The binder covers a mostly helical surface of the target, an insertion element IS402-like domain-containing protein from Pseudomonadota. Tryptophans and small aliphatic side chains give this surface a nonpolar stretch, and arginines and a lysine add positive charge. The binder is a 63-residue helical minibinder.

Target sequence: MLTEAQWAVLAPLLEGCRPRGKTQPHDLKRTVDAILWRHWHDTNWRAVPDQYGPWWMAAQTFIRWSRLGVWEQLLARLESHFEEAGLPVPVIDHDEFAYGGARKKELQDSELQVRQIANMLLSVQQQAAVA

Starting binder sequence: MSQEIKKTMYKLYKYRVEEEDFNDETAIAYVMDYVQIQYGVEDEAELEASAEETAEAYEAAVS

Co-folded model of the target and the binder:
Amino acid sequence: MLTEAQWAVLAPLLEGCRPRGKTQPHDLKRTVDAILWRHWHDTNWRAVPDQYGPWWMAAQTFIRWSRLGVWEQLLARLESHFEEAGLPVPVIDHDEFAYGGARKKELQDSELQVRQIANMLLSVQQQAAVA
Amino acid sequence: MSQEIKKTMYKLYKYRVEEEDFNDETAIAYVMDYVQIQYGVEDEAELEASAEETAEAYEAAVS
């Protein structure tokens, strides 16, 4: 899903905000690729190709990182990286404060954040290829 | 997987589907994550199998 160059941008930013502990995914890049694939193609988790590992591992990691605010932090860091590099950052209508049904709202926010991360990385690849 | 943990998995799954409007995939993943963290379940294959059984039991009960 991500090229080596795209992963080289994302991985350090993610390392700075992902949780520590024994419940980490077995293959970090493969699991991130699965999550990005699902949100980029707007599919069910089970539709994610088997090459990205078990669908439930990607879904579990997405939920865990949603609860820990990882996606929000990762998006903010990626936006800062793009701004520092002079790359265009898509306009995002961020809801920084979640109300009511926290778990449902939390996951909805995270889906938007992950979709935006995918847009930024995959669009940059197309822009870089043109440039 | 202990019967106490399985009973908790069913209650969590049911709540996510009925009150939070989770689909089966999101509910399975949520329950797996919760049980792994709260009870320290390390056998992922057993955890996944139990979560699938939970989903199947729920669907059978409401069909």
């Amino acid at each position: 899903m991500l090229t080596e160059a795209q992963w080289a941008v994302l991985a350090p930013l993610l390392e700075g905000c992902r949780p520590r502990g024994k419940t980490q995914p077995h293959d970090l890049k493969r699991t991130v690729d699965a999550i990005l694939w699902r949100h980029w193609h707007d599919t069910n988790w089970r539709a994610v190709p088997d090459q990205y590992g078990p669908w439930w591992m990607a879904a579990q990691t997405f939920i865990r990182w949603s609860r820990l605010g990882v996606w929000e932090q990762l998006l903010a860091r990626l936006e800062s990286h793009f701004e520092e590099a002079g790359l265009p950052v898509p306009v995002i209508d961020h809801d920084e404060f979640a109300y009511g049904g926290a778990r449902k709202k939390e996951l909805q926010d995270s889906e938007l954040q992950v979709r935006q991360i995918a847009n930024m990385l995959l669009s940059v690849q197309q822009q870089a290829a043109v440039a | 997987m202990s019967q106490e943990i399985k009973k908790t998995m069913y209650k969590l799954y049911k709540y996510r589907v009925e009150e939070e409007d989770f689909n089966d995939e999101t509910a399975i993943a949520y329950v797996m994550d919760y049980v792994q963290i709260q009870y320290g379940v390390e056998d992922e294959a057993e955890l996944e199998a139990s979560a699938e059984e939970t989903a199947e039991a729920y669907e059978a009960a409401v069909s």

At the start, the binder's second helix makes most of the contact, running from the target's W45 and R46, across W55 and W56, to I63, R64 and R67. Its first helix and the following loop lie near target R103 and L107, and its third helix reaches target R46 and W56. All structures and changes in binding described here are computational predictions, with nothing measured at the bench. Each trial makes one edit to the baseline, meaning the best binder so far.

## Trial 1: D21A

Changing D to A at position 21 leaves predicted binding unchanged, and the edit is not kept. This loop residue only grazes target K104, as aspartate or as alanine. Elsewhere, binder E20 gains a salt bridge to target R67 and binder E44 loses a hydrogen bond to target H26, with no net effect.

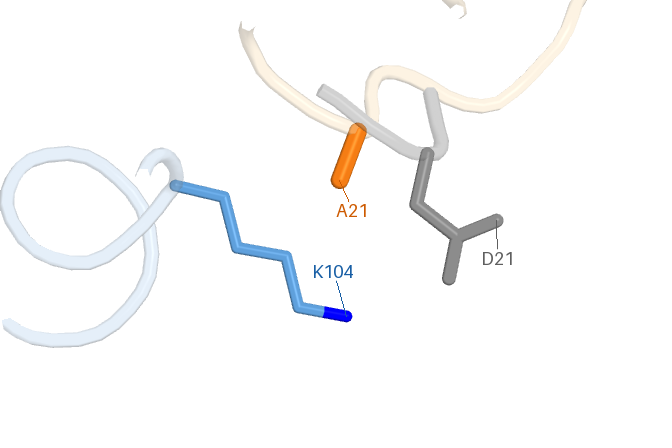
D to A at position 21 beside target K104, with the old side chain in gray, the new one in orange and target residues in blue. These views use one predicted model apiece and draw its polar contacts as dashes; the description keeps to bonds found in a majority of the models.

## Trial 2: E25L

With E to L at position 25, predicted affinity decreases, so the glutamate stays. From the second helix, E25 rests against target N44, W45, R46 and W55, hydrogen bonds to the backbone of W45 and R46, and forms a salt bridge with R46. The leucine variant cannot be placed reliably on the target, so its contacts are unknown, but the missing carboxylate is the likely cause.

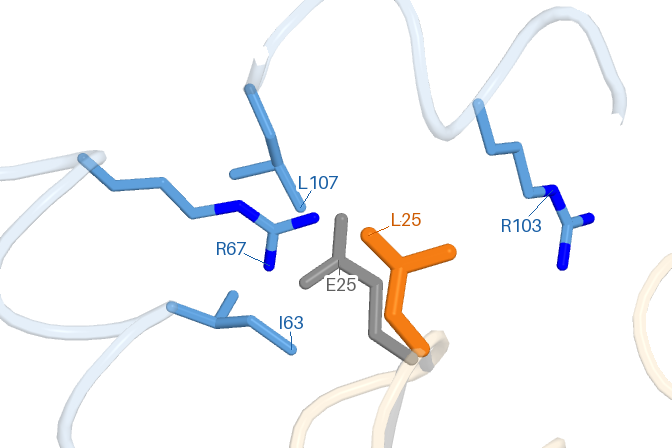
E to L at position 25, with the old binder laid onto the new pose and target I63, R67, R103 and L107 drawn.

## Trial 3: M32I

The edit M to I at position 32 has a neutral predicted effect and is set aside. Both side chains lie against target W56 from the second helix, which suggests that the ring accepts either a flexible or a branched nonpolar partner.

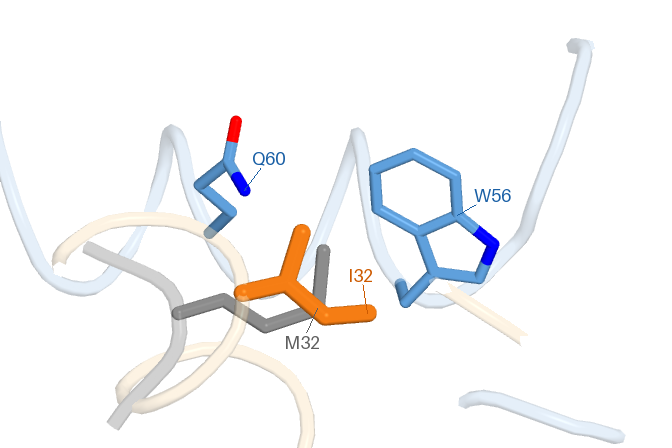
M to I at position 32, with target W56 and Q60.

## Trial 4: E52K

After E to K at position 52, the modelled interaction gets much weaker, and the baseline stands. E52, in the third helix, forms a salt bridge with target R46, whereas the lysine variant has no dependable docked structure. Reversing the charge plausibly turns attraction into repulsion in this baseline, though there are no new contacts to check that against.

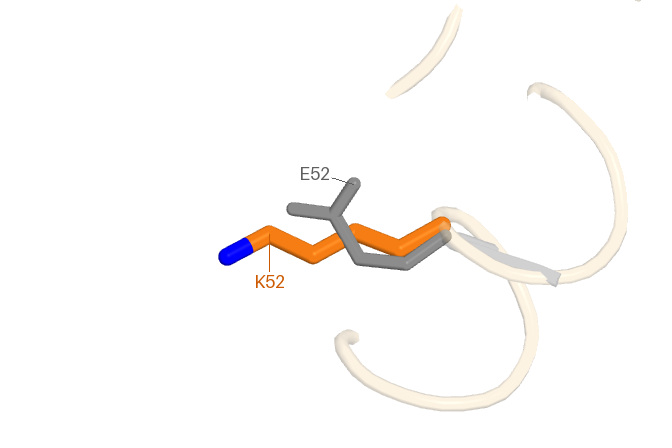
E to K at position 52, with the old binder laid onto the new pose and no target residue near enough to draw.

## Trial 5: F22V

Predicted binding holds steady with F to V at position 22, and phenylalanine is retained. Its ring reaches from the loop to target L107, while the shorter valine only brushes target R103 and K104. Binder D21 picks up a salt bridge to target R103, and binder R16 comes near the like charge of target R67. These gains and losses may roughly cancel.

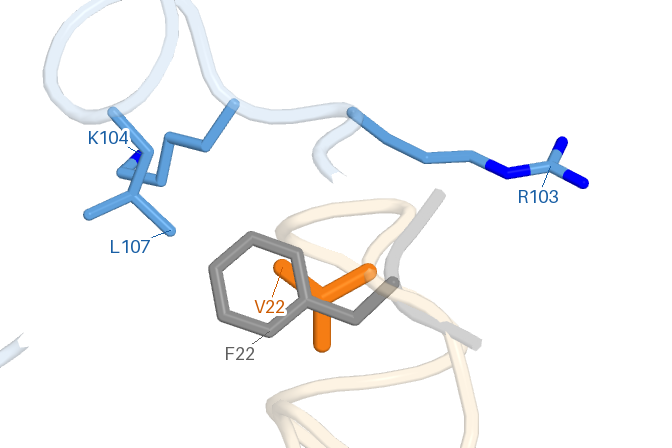
F to V at position 22, with target R103, K104 and L107.

## Trial 6: E42D

Swapping E to D at position 42 makes no appreciable difference to predicted affinity, so the baseline is unaltered. Neither acid holds a lasting contact with the target from this loop, and the charge is conserved.

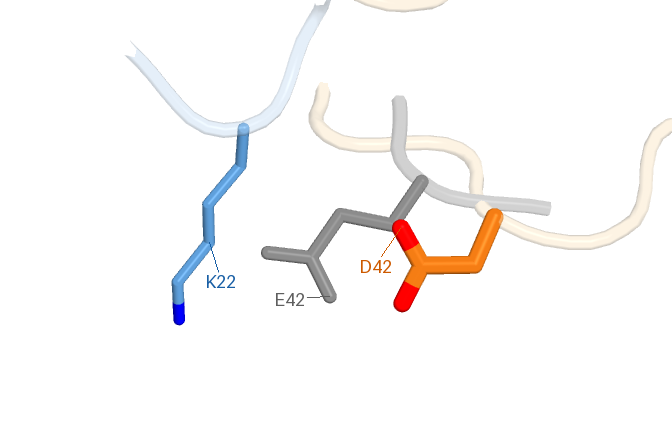
E to D at position 42, with target K22.

## Trial 7: R16Y

With R to Y at position 16, predicted binding is improved, and this variant becomes the baseline. The arginine, in the first helix, puts a positive charge close to target R103. The tyrosine makes no persistent target contact here, although binder F22 now also leans on target K104. The benefit therefore seems to come from relieving repulsion more than from anything the new ring does.

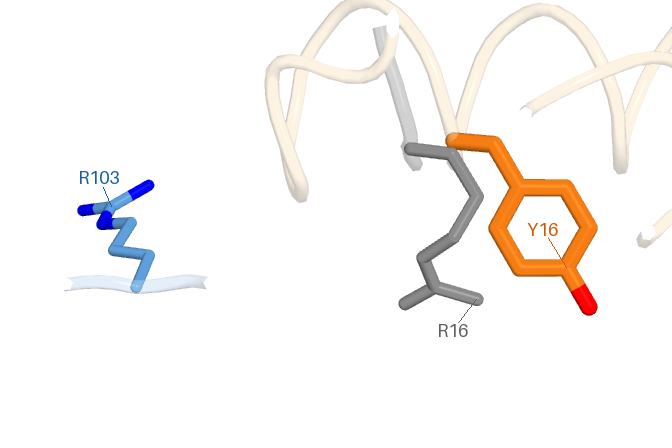
R to Y at position 16, with target R103.

## Trial 8: E48G

The edit E to G at position 48 makes the modelled interaction stronger and is carried forward with Y16. The glutamate lies against target W56 from the third helix, and glycine hardly reaches that ring. Around it, binder M32 gains contact with target Q60, binder E44 meets target M57, and binder E20 forms a salt bridge with target R103, while binder F22 leaves target L107. Glycine usually costs helix stability, so my reading is that removing the side chain lets the binder settle better as a whole.

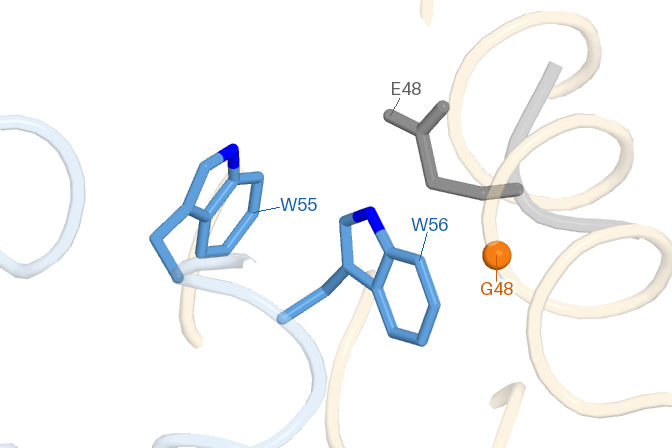
E to G at position 48, with target W55 and W56.

## Trial 9: E44L

For E to L at position 44, the predicted effect is negative, and the edit is dropped. Either side chain sits against target W56 and M57 from the third helix, so the local contacts do not explain the result. Farther away, binder E20 loses its salt bridge to target R103 and binder F22 loses contact with the same arginine, while binder Y30 gains target L107. Those distant losses may contribute.

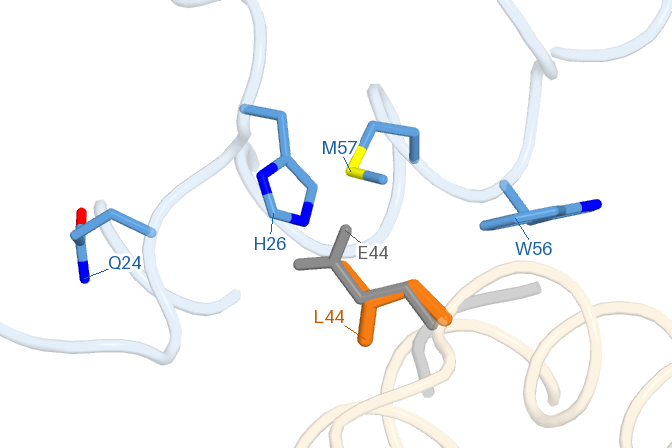
E to L at position 44, with target Q24, H26, W56 and M57.

## Trial 10: E52R

Changing E to R at position 52 leaves predicted binding about the same, so the glutamate remains. In this baseline E52 rests on target W55 without a salt bridge to target R46, and the arginine rests on target W56. Set beside the lysine in trial 4, this shows that positive charge is not always penalized here. There may be less to lose once the salt bridge is absent, or arginine may suit the tryptophan better. Both the baseline and the side chain differ, so the explanations cannot be separated.

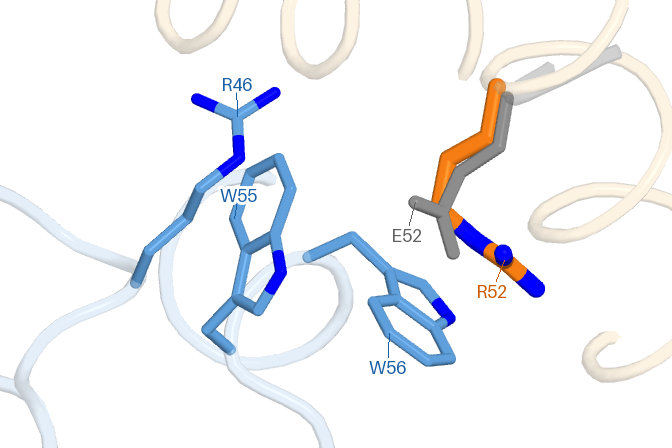
E to R at position 52, with target R46, W55 and W56.

## Trial 11: D21G

The predicted effect of D to G at position 21 is neutral, and the edit is not adopted. Glycine, like aspartate, makes only glancing contact with target K104. Together with the earlier alanine, this suggests that the side chain at this loop position contributes little.

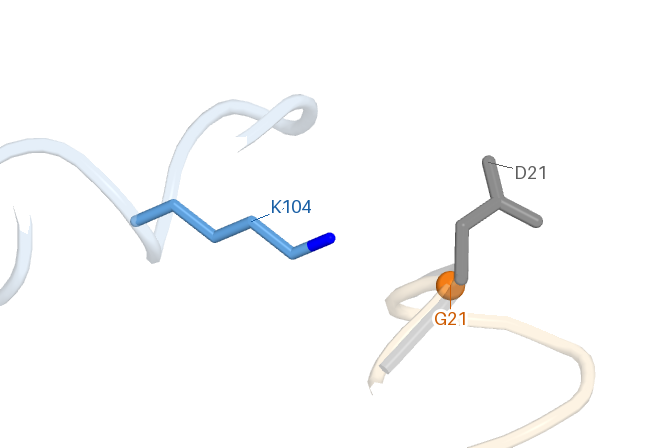
D to G at position 21, with target K104.

## Trial 12: D33S

Predicted affinity decreases sharply with D to S at position 33, and the aspartate is kept. From the second helix, D33 forms salt bridges with target R64 and R67. Serine touches target I63 and R64 but has no charge to offer the arginines, which probably accounts for much of the drop. Binder E20 and Y30 also lose interactions with target R103, and binder E25 with target N44, while Y30 gains target L107.

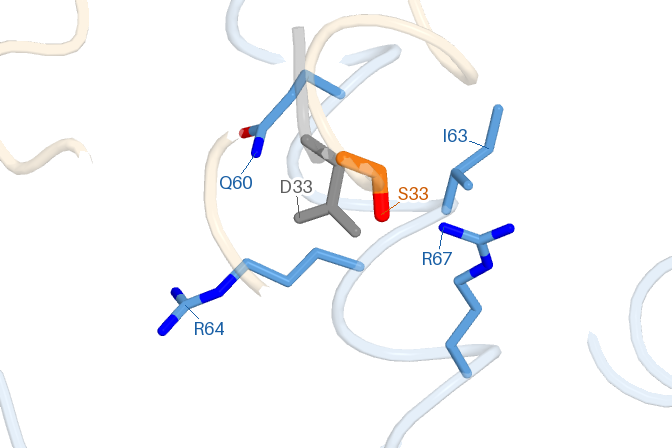
D to S at position 33, with target Q60, I63, R64 and R67.

## Trial 13: Y34D

On changing Y to D at position 34, predicted affinity increases, and D34 joins Y16 and G48 in the baseline. The tyrosine, in the second helix, has no stable partner on the target, whereas the aspartate forms a salt bridge with target R67. Binder Y30 also settles against R67, and binder F22 regains target L107. An additional acid beside binder D33 appears to suit this arginine-rich patch.

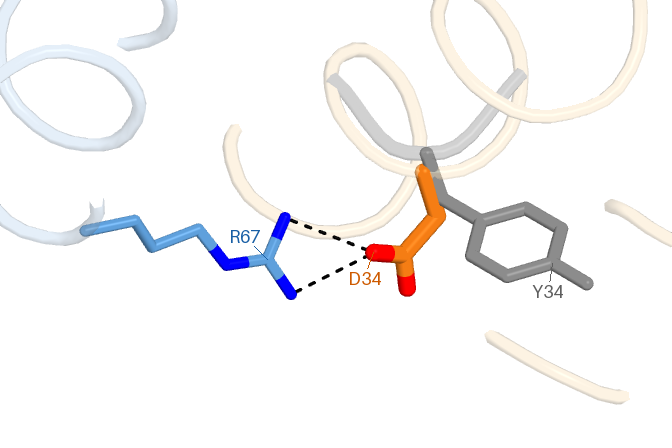
Y to D at position 34, with target R67.

## Trial 14: E25L

Made on the current baseline, E to L at position 25 reduces predicted binding and is discarded. This time the contacts can be read: leucine fits against target N44, W45, R46 and W55 as glutamate does, but without the backbone hydrogen bonds or the salt bridge. Binder D24 also loses its pairing with target R46, which binder E52 takes up, and binder A29 parts from target I63. Filling this site is apparently no substitute for the polar bonds of a carboxylate.

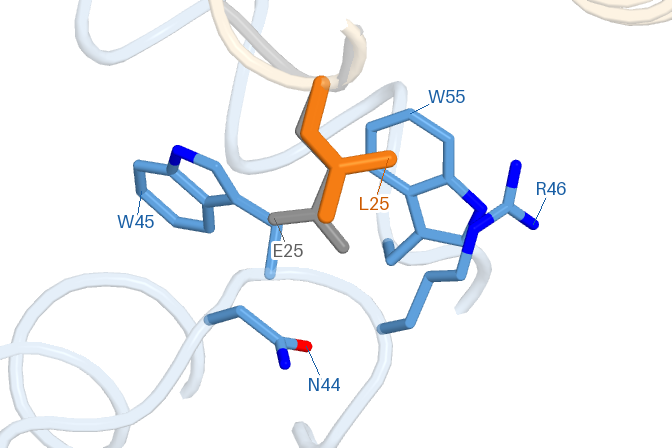
E to L at position 25, with target N44, W45, R46 and W55.

## Trial 15: Y16Q

The modelled interaction is about as strong after Y to Q at position 16, so tyrosine stays. In this baseline Y16 lies against target R103, and glutamine hydrogen bonds to it instead. That arginine also trades its salt bridge with binder E20 for one with binder D34. Such different neutral residues faring alike supports the idea that losing the positive charge is what matters here.

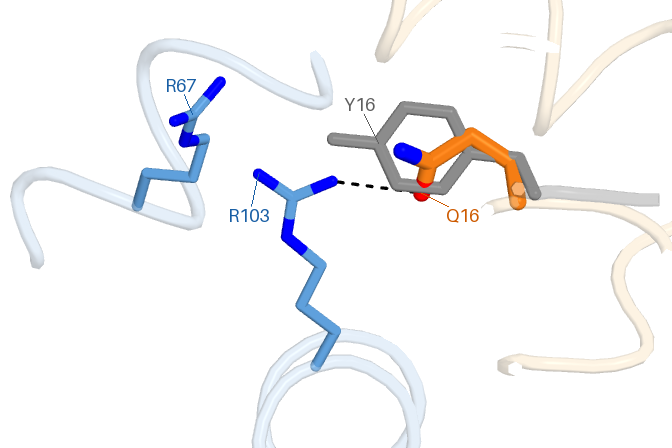
Y to Q at position 16, with target R67 and R103.

## Trial 16: D33W

With D to W at position 33, predicted binding is greatly reduced, and the baseline is retained. Tryptophan lies against target R64 and R67, but the aspartate's salt bridges to them are gone, as is the hydrogen bond from binder Q36 to target R64. A small polar residue and a large aromatic one both fare badly here, which points to charge as the requirement.

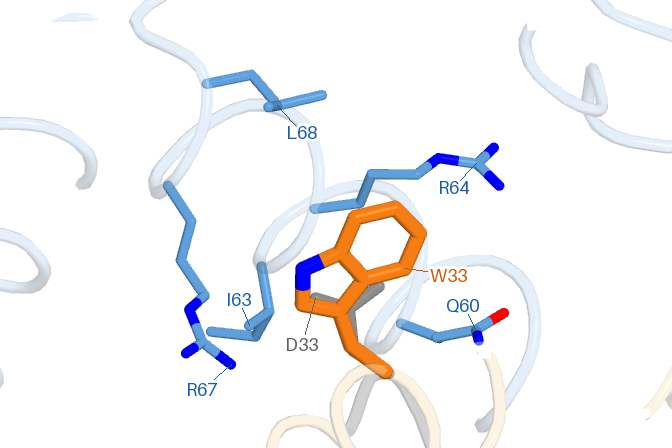
D to W at position 33, with target Q60, I63, R64, R67 and L68.

## The resulting design

The best design in the series combines R to Y at position 16, E to G at position 48 and Y to D at position 34. Its predicted binding is much improved over the start, and its interface is modelled with confidence.

Final binder sequence: MSQEIKKTMYKLYKYYVEEEDFNDETAIAYVMDDVQIQYGVEDEAELGASAEETAEAYEAAVS

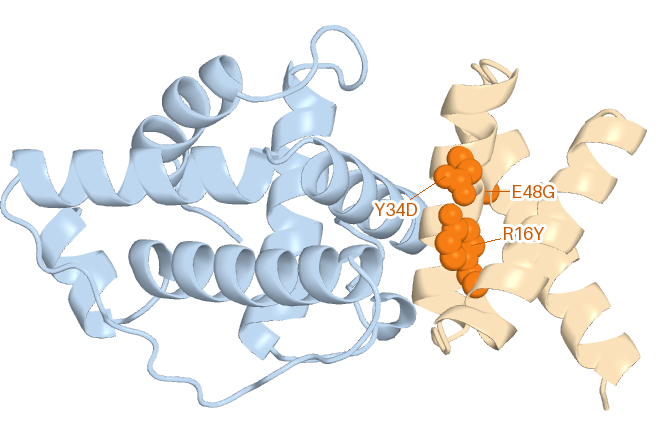
The whole final complex, with the target in pale blue, the binder in pale orange and side chains that differ from the start as orange spheres.

## What this target wants

The predictions favor a binder whose second helix presents acids to the target's arginines. Binder E25 engages target R46 and the adjoining backbone, supported by binder D24. Binder D33 pairs with target R64 and R67, and binder D34 adds to the pairing with R67. Between these anchors, binder I28, A29, Y30 and M32 cover target W55, W56, A59 and I63, while binder Q36 hydrogen bonds to target Q60 and R64. Of that group only position 32 is varied, and isoleucine serves as well as methionine.

Near target R103, the predictions favor a neutral residue at binder position 16, with binder E20 supplying a salt bridge and F22 a nonpolar contact. On the third helix they prefer glycine to glutamate at position 48, and glutamate to leucine at position 44. Loop positions 21, 22 and 42 tolerate the edits tried. The things to avoid are uncharged replacements at binder positions 25 and 33, even ones that pack well, and positive charge at position 16. Reversing the charge at position 52 also calls for caution, especially where the model pairs that glutamate with target R46.